Side-chain recognition between a minibinder and an excisionase

The target, an excisionase from Promicromonosporaceae: MTALDSRTVVPEERDADALTMLADTLASVSAAEIVVRDGARAPIPGDLVELLRDAVSNLASGRAVTLTTRDSVLTTQAAANLLGVSRPTLVRLLDQHLIPYTQPQTHRRVLLADVLAYRAKLREQQGRALQEMADEAQQDGLTGFVETR

The starting binder, 72 residues long: SKRSEDMERADKFFSLMERYKEKFKKIVPKDREFRDKIREFMEKLYDANKDILDEDQKRRFFEMMEEMFREP

In silico complex, binder last:
Amino acid sequence: MTALDSRTVVPEERDADALTMLADTLASVSAAEIVVRDGARAPIPGDLVELLRDAVSNLASGRAVTLTTRDSVLTTQAAANLLGVSRPTLVRLLDQHLIPYTQPQTHRRVLLADVLAYRAKLREQQGRALQEMADEAQQDGLTGFVETR
Amino acid sequence: SKRSEDMERADKFFSLMERYKEKFKKIVPKDREFRDKIREFMEKLYDANKDILDEDQKRRFFEMMEEMFREP
């Protein structure tokens, strides 16, 4: 029923040394983070470290790796926990159609992607509101003394 | 005059606080990070302006903060 997206990575000979080095590195660690060339860094969750270890180990051994993905479905309680609200508050958001959901039987089902999109929209809205307050405070002369201290 | 300027500044301070109290009231109440940012900013504005507020106005501010950040 659910459509699955798949991607296959085939190891190339030119990457053999890099794959072996990466496999050896991942075999010896319990935690990792990614660092991009612009200096940004982010921790890698433990389950993802395990996935990377398995994938790279297979690639280093000359085996292709296929990744298959599917949508992650949440209960209303799980969605509420992720947003930091009560379950009744989440149900109200769904009833107002602020977050897409389906209800094939008794229980509402919400996609993780839709909950994360709503959370991102809220965080953007919150940031704008706080900036508006700061801008108005400055225009009214309410912040000038703080900045010159 | 200085008294007139202080009164105008105090009016602007509370007008801003009341408008944004109502605006922030509708934002998800349990987003603790955002609530902390709002609280911190409002307290900084209070500190910057408390020199021209009388004791009734200072009390009004803290009552507003208590109402605004009271746990449900």
């Amino acid at each position: 029923m659910t459509a699955l997206d798949s991607r296959t990575v085939v190891p190339e000979e030119r990457d053999a040394d890099a794959l072996t080095m990466l496999a050896d590195t991942l075999a010896s660690v319990s935690a990792a983070e990614i660092v991009v060339r612009d200096g940004a860094r982010a921790p890698i969750p433990g389950d993802l470290v395990e996935l990377l270890r398995d994938a790279v180990s297979n690639l280093a051994s000359g085996r292709a790796v296929t990744l298959t993905t599917r949508d992650s479905v949440l209960t209303t309680q799980a969605a509420a926990n992720l947003l930091g609200v009560s379950r009744p508050t989440l149900v109200r958001l769904l009833d107002q159609h602020l977050i897409p959901y389906t209800q094939p039987q008794t229980h509402r089902r919400v996609l993780l992607a839709d909950v994360l999109a709503y959370r991102a929209k809220l965080r953007e809205q919150q940031g704008r509101a706080l900036q508006e307050m700061a801008d108005e405070a400055q225009q009214d002369g309410l912040t000038g003394f703080v900045e010159t201290r | 005059s200085k008294r007139s300027e202080d009164m105008e500044r105090a009016d602007k301070f509370f007008s801003l606080m009341e408008r944004y109290k109502e605006k922030f009231k509708k934002i998800v109440p349990k987003d603790r990070e955002f609530r902390d940012k709002i609280r911190e900013f409002m307290e900084k504005l209070y500190d910057a302006n408390k020199d021209i507020l009388d004791e009734d106005q200072k009390r009004r501010f803290f009552e507003m903060m208590e109402e605004m950040f009271r746990e449900p």

The site was largely helical. It included a nonpolar stretch (Leu130, Met133, Ala134, Ala137), the acids Glu132, Glu136 and Asp140, and loops carrying Val85 and Leu142. The binder met it with two helices and the loop between them. Residues numbered above 72 belong to the target throughout, and the rest to the binder. All structures and shifts in binding were computed, not measured. Each design was compared with the baseline, the best design up to that point.

1. Engineered into the starting binder, Arg9→Tyr and Leu45→Phe greatly loosened predicted binding. Arg9 had rested on target Phe145, and Leu45 on Ala137 and Leu142. The variant could not be placed reliably, so crowding by the new rings remained only a possible cause. The baseline stood.

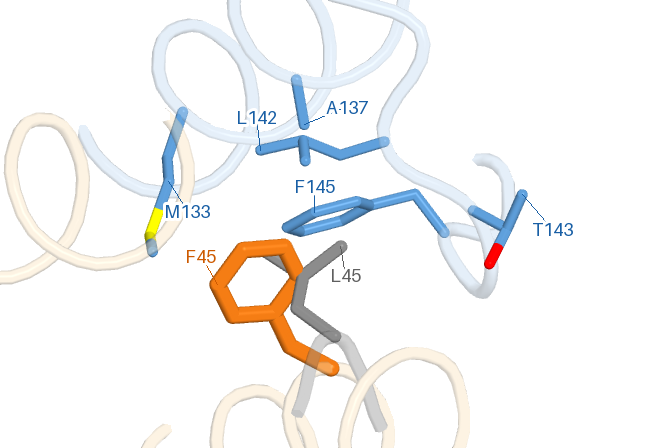
Leu45→Phe near target Ala137 and Leu142, with the old side chain gray, the new one orange and target residues blue. Each close-up shows one of several predicted models, with close polar atoms joined by dashes; the text counts only contacts that most of the models share.

2. The variant with Asp31→Gln and Ala48→Glu was predicted to bind better, and became the baseline. In the binder's loop, Gln31 kept the hydrogen bond to target Gln126, added one to the Leu83 backbone and lay against Val85. Its longer, neutral side chain could both donate and accept hydrogen bonds, which plausibly suited this position. Glu48 only grazed the target's Leu142 loop. Neither change was tested alone.

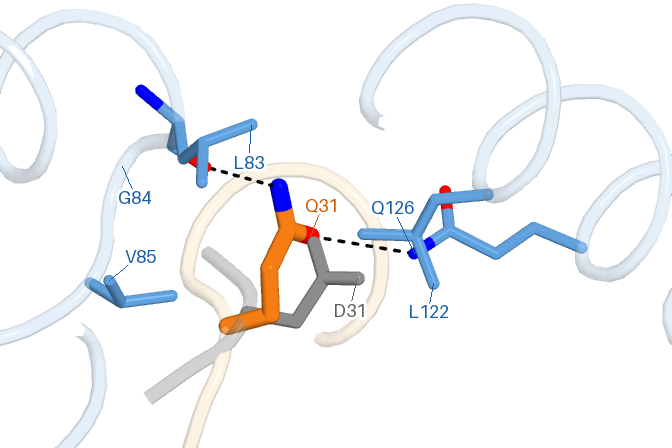
Asp31→Gln with target Leu83, Val85 and Gln126, the old binder superimposed on the new pose.

3. The changes Lys23→Met and Lys30→Gln left the predicted hold about the same, and were not kept. On the first helix, Met23 exchanged salt bridges with target Glu132 and Glu136 for packing against Met133, perhaps an even trade. Gln30, like the lysine, only brushed Gly84 and Val85.

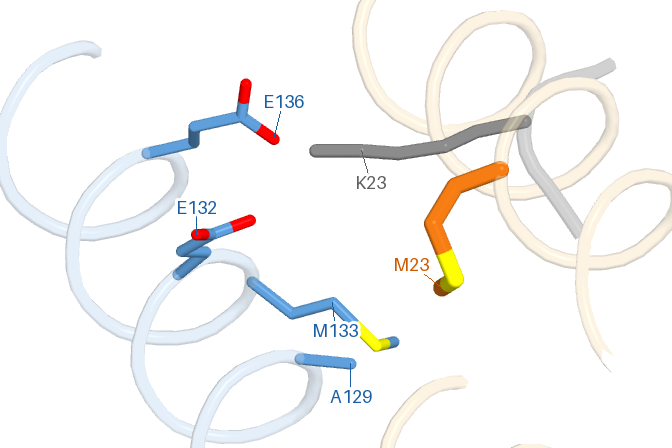
Lys23→Met beside target Glu132, Met133 and Glu136.

4. Predicted affinity after Tyr20→Ile and Val28→Glu stood above the baseline's, and both were carried forward. Ile20 lost the tyrosine's hydrogen bond to the target Met133 backbone but still packed against that residue, so the hydroxyl appeared dispensable. Glu28 formed a salt bridge with Arg92, where valine had made no lasting contact. Binder Arg19 also gained a bridge to Glu136. Either change could have supplied the benefit.

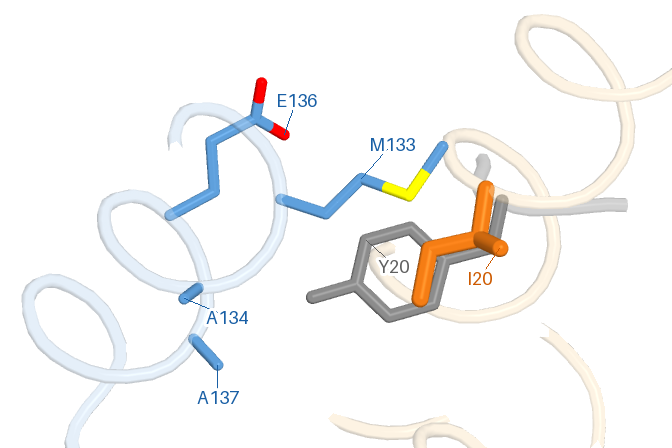
Tyr20→Ile beside target Met133 and Glu136.

5. In silico, Lys30→Gln with Glu33→Gln left affinity essentially unaltered, and the baseline remained. Position 30 again stayed at the margin. Removing the charge at position 33, early in the second helix, broke a salt bridge to target Arg123. That bridge may have been worth little, or new packing by binder Ile27 and Glu28 may have offset its loss.

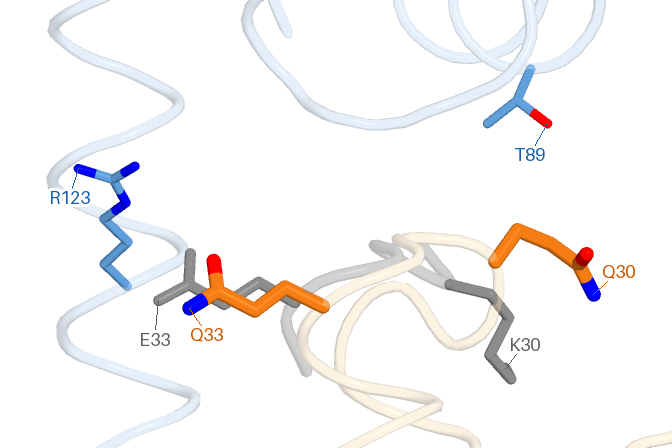
Lys30→Gln and Glu33→Gln with target Thr89 and Arg123.

6. Introduced together, Phe34→Arg and Phe41→Lys sharply weakened predicted binding and were discarded. These rings on the second helix had covered target Gln126 and Leu130, and Met133 and Ala134, respectively. No dependable pose emerged for the variant. Placing charges against a mostly nonpolar surface probably cost both packing and favorable hydration.

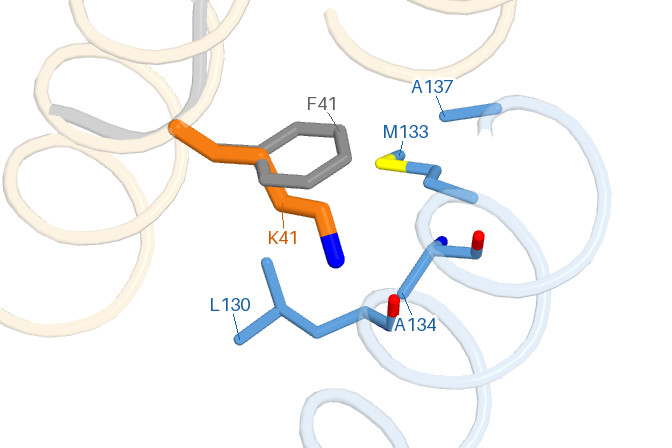
Phe41→Lys near target Met133 and Ala134, the variant superimposed on the earlier design's pose.

7. Against the baseline, the Ile27→Gln and Pro72→Gln variant was judged the better binder in the prediction, and replaced it. Ile27 had only skimmed the target, and neither glutamine held a lasting contact. Elsewhere, binder Pro29 gained target Leu93, while Phe34 moved from Leu130 to Ala129. The loop may have settled differently, but the changed residues' own contacts did not explain the gain.

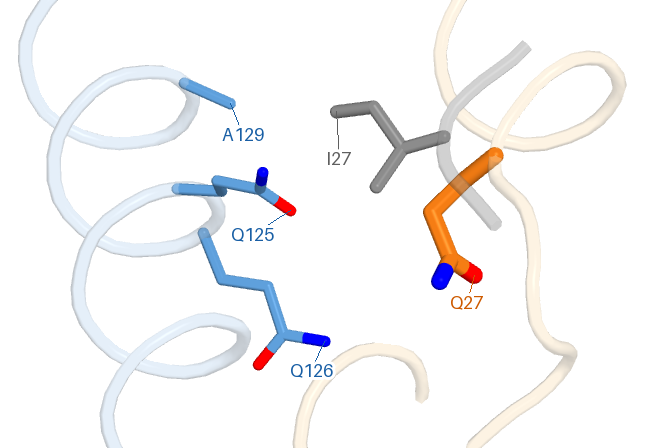
Ile27→Gln near target Gln125, Gln126 and Ala129.

8. With Arg32→Asn and Phe41→Ile, the modelled hold was looser, and the baseline was retained. Asn32 preserved the main-chain hydrogen bond to target Gly84 but not the packing there. Ile41 touched Leu130 in place of Met133 and Ala134. A shorter, branched side chain may have been unable to fill the ring's space, although the loss at position 32 could also have counted.

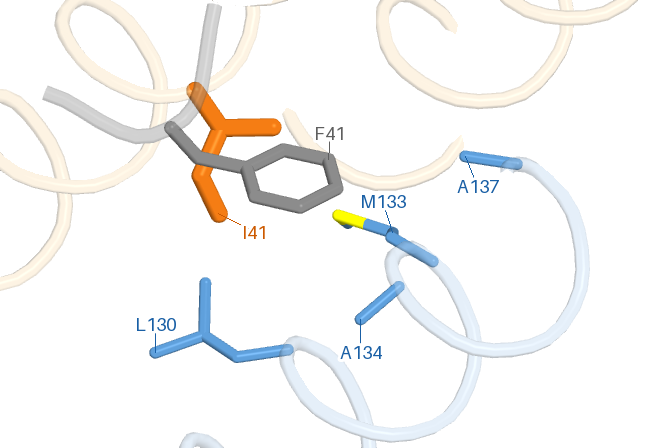
Phe41→Ile among target Leu130, Met133 and Ala134.

9. Computed affinity after Gln27→Asp and Phe34→Trp stood about level with the baseline's, and neither was adopted. Position 27 remained clear of the target. Trp34 kept Gln126 and Ala129 and reached Leu130 as well. There was evidently room for a larger aromatic ring, though the added contact brought the pair no net gain.

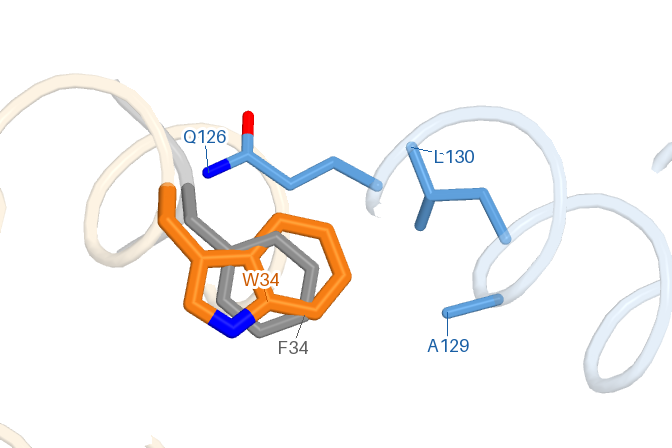
Phe34→Trp against target Gln126, Ala129 and Leu130.

10. In silico, Glu33→Asp and Lys37→Ile lowered affinity and were dropped. Asp33, shorter by a methylene, lost both the salt bridge and the packing with target Arg123. Ile37 touched Leu130, as the lysine had, while binder Phe34 left Ala129. Since design 5 had tolerated losing the bridge, the fault may have lain in helix geometry, with aspartate or the branched isoleucine fitting poorly.

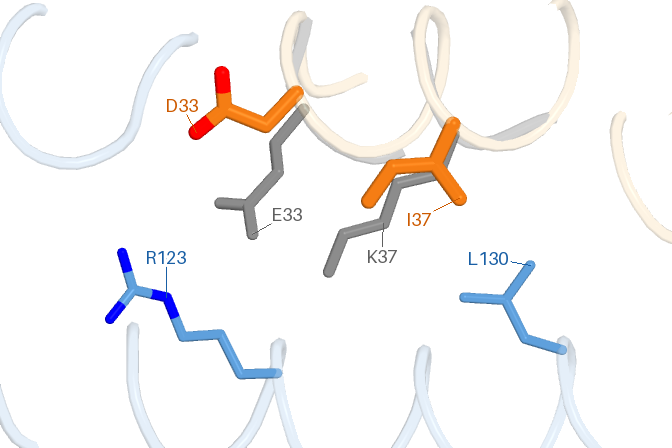
Glu33→Asp and Lys37→Ile with target Arg123 and Leu130.

11. Built into the baseline, Pro29→Phe and Lys37→Ile greatly loosened predicted binding and were set aside. Pro29 had nestled among target Val85, Leu93 and Leu122, whereas Phe29 found no stable contact. Ile37 still met Leu130. The milder loss in design 10, which shared Ile37, pointed toward position 29, where proline probably both fitted the nonpolar patch and stiffened the loop.

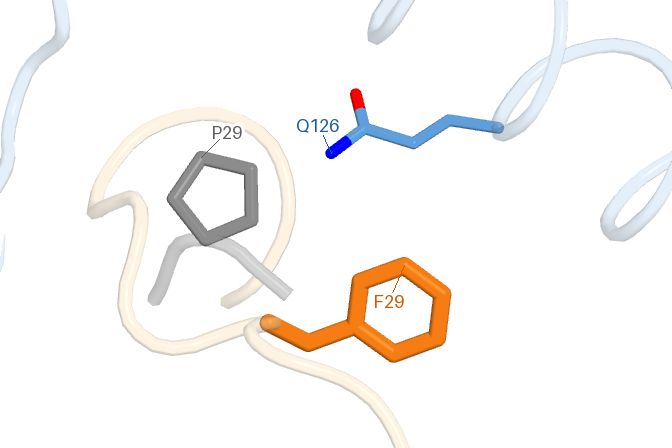
Pro29→Phe with target Gln126, the old binder superimposed on the new pose.

12. The Asp11→Asn and Lys12→Arg variant was predicted to bind about as well as the baseline, which stayed. Position 11 lay off the interface in both. Arg12 kept the packing on target Asp140 and added a hydrogen bond to its backbone. At this edge of the site, such a bond may merely have replaced one to water.

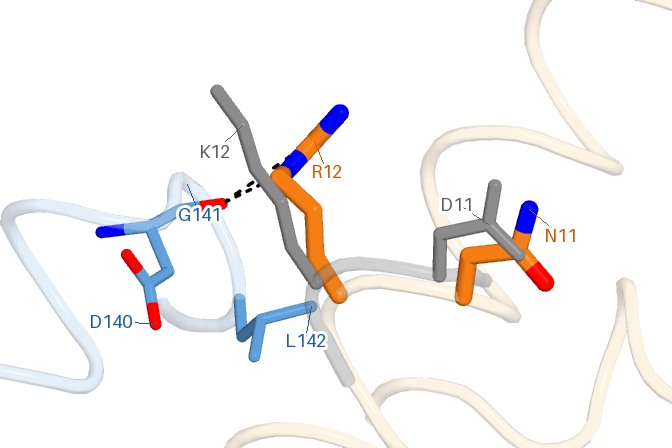
Lys12→Arg and Asp11→Asn near target Asp140 and Leu142.

13. The changes Lys30→Pro and Phe41→Leu made the predicted hold far looser, and were not retained. Leu41 kept target Met133 and reached Val146 but lost Ala134. Pro30 made only glancing contacts, and its neighbor Gln31 stopped packing on Gly84 and Val85. Glutamine had been tolerated at position 30, so proline's backbone constraint may have compounded the loss of the aromatic ring.

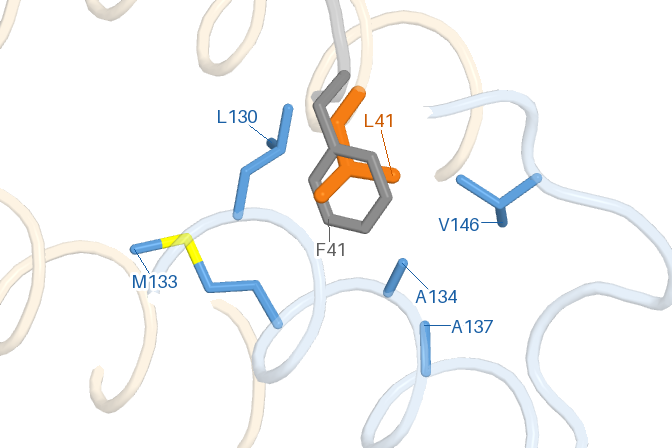
Phe41→Leu with target Met133, Ala134 and Val146.

14. Predicted affinity after Pro29→Arg and Gln31→Leu fell below that of the baseline, which was kept. Arg29 held target Leu122 but left Val85 and Leu93, and brought its positive charge close to Arg92. Leu31, lacking an amide side chain, lost the Leu83 hydrogen bond and shifted to Arg119, Leu122 and Arg123. Binder Arg32 also lost its main-chain bond to Gly84, suggesting that the loop had slipped from its seat.

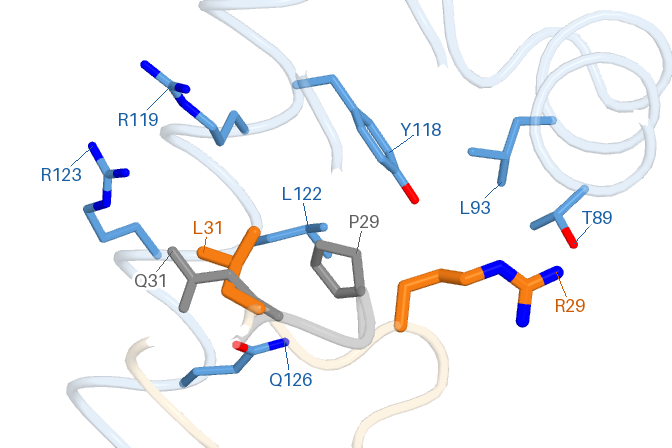
Pro29→Arg and Gln31→Leu with target Leu93, Leu122 and Arg123, the old binder superimposed on the new pose.

15. In silico, Lys37→Met and Phe41→Lys reduced affinity and went no further. Met37 maintained the contact with target Leu130, but Lys41 abandoned Met133 and Ala134 for Phe145. As with isoleucine and leucine, the ring's packing was not reproduced. A pose survived here, hinting that Arg34 had contributed to the larger loss in design 6.

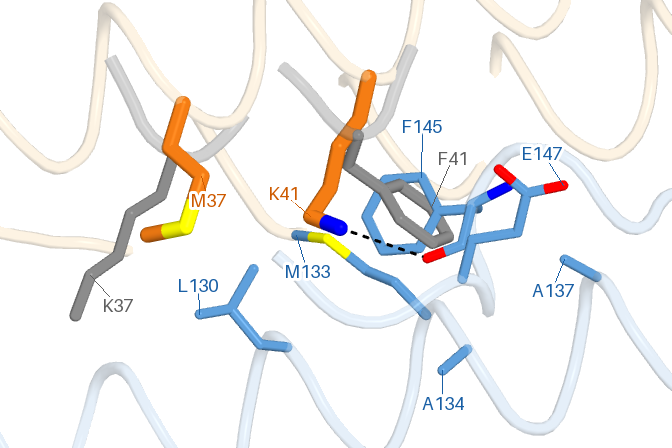
Lys37→Met and Phe41→Lys with target Leu130, Met133, Ala134 and Phe145.

16. Added to the baseline, Lys30→Ala and Glu48→Asp loosened predicted binding and were not taken up. Ala30 remained peripheral. Late in the second helix, Glu48 had lightly touched target Leu142, Thr143 and Gly144, whereas Asp48 sat near the like charge of Glu147. Repulsion was a plausible cause, though it was not isolated.

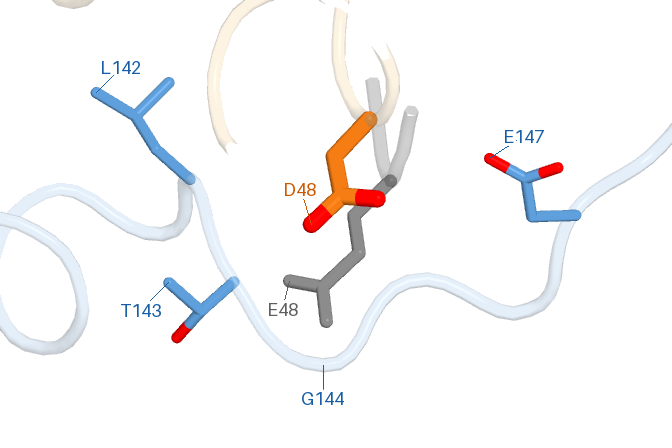
Glu48→Asp near target Leu142, Thr143, Gly144 and Glu147.

17. The variant with Phe13→Leu and Phe34→Leu was predicted to bind worse, leaving the baseline in place. Leu13 still met target Leu142. Leu34 retained Gln126 but lost Ala129, and binder Leu45 came away from Ala137. Together with the tolerance of tryptophan in design 9, this suggested that position 34 benefited from a broad ring, although Leu13 may have shared in the loss.

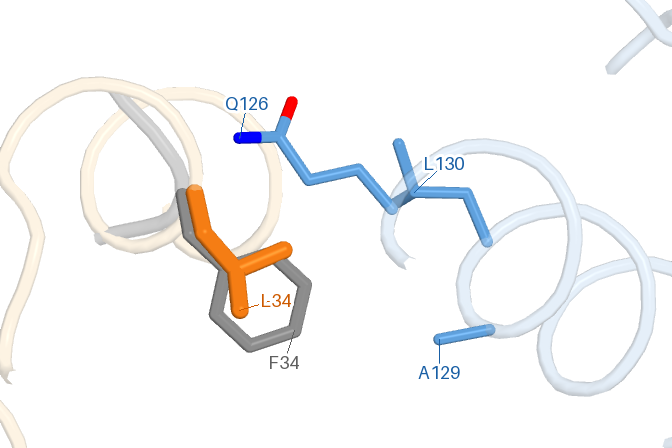
Phe34→Leu near target Gln126, Ala129 and Leu130.

The best design overall was design 7, which carried Tyr20→Ile, Ile27→Gln, Val28→Glu, Asp31→Gln, Ala48→Glu and Pro72→Gln. It was predicted to bind far better than the starting binder, with a confidently modelled interface, although the Glu28 bridge was no longer among its main contacts.

Its sequence: SKRSEDMERADKFFSLMERIKEKFKKQEPKQREFRDKIREFMEKLYDENKDILDEDQKRRFFEMMEEMFREQ

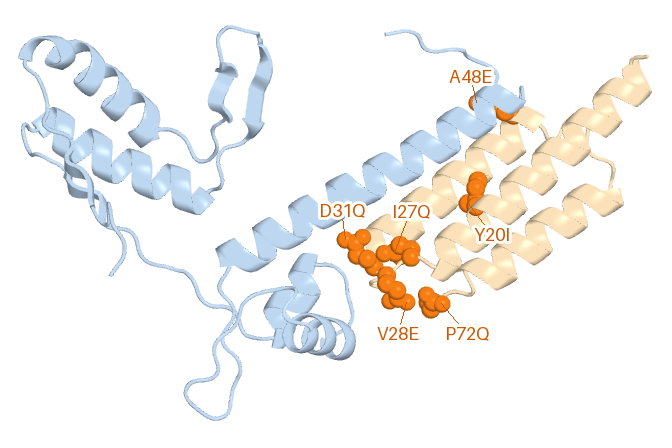
The final complex, with the target pale blue, the binder pale orange and side chains that differ from the start as orange spheres.

The predictions favored a binder that covered the target's nonpolar helix face with aromatic rings: phenylalanine at 41 over Met133 and Ala134, and phenylalanine or tryptophan at 34 over Gln126 and Ala129. Ile20, Leu45 and Phe13 extended this cover across Met133, Ala137 and Leu142. In the loop, they favored compact Pro29 against Val85, Leu93 and Leu122, and Gln31 bonded to Leu83 and Gln126. Arg19 and Lys23 complemented the acids at the rim, while Lys37 lay on Leu130, but individual salt bridges at 23 and 33 appeared expendable. Because changes came in pairs, these preferences remained inferences. The predictions counted against designs with charged or aliphatic replacements for the rings at 34 and 41, bulky residues at 29, proline at 30, leucine at 31, isoleucine at 37, or aspartate at 48 close to the target's Glu147.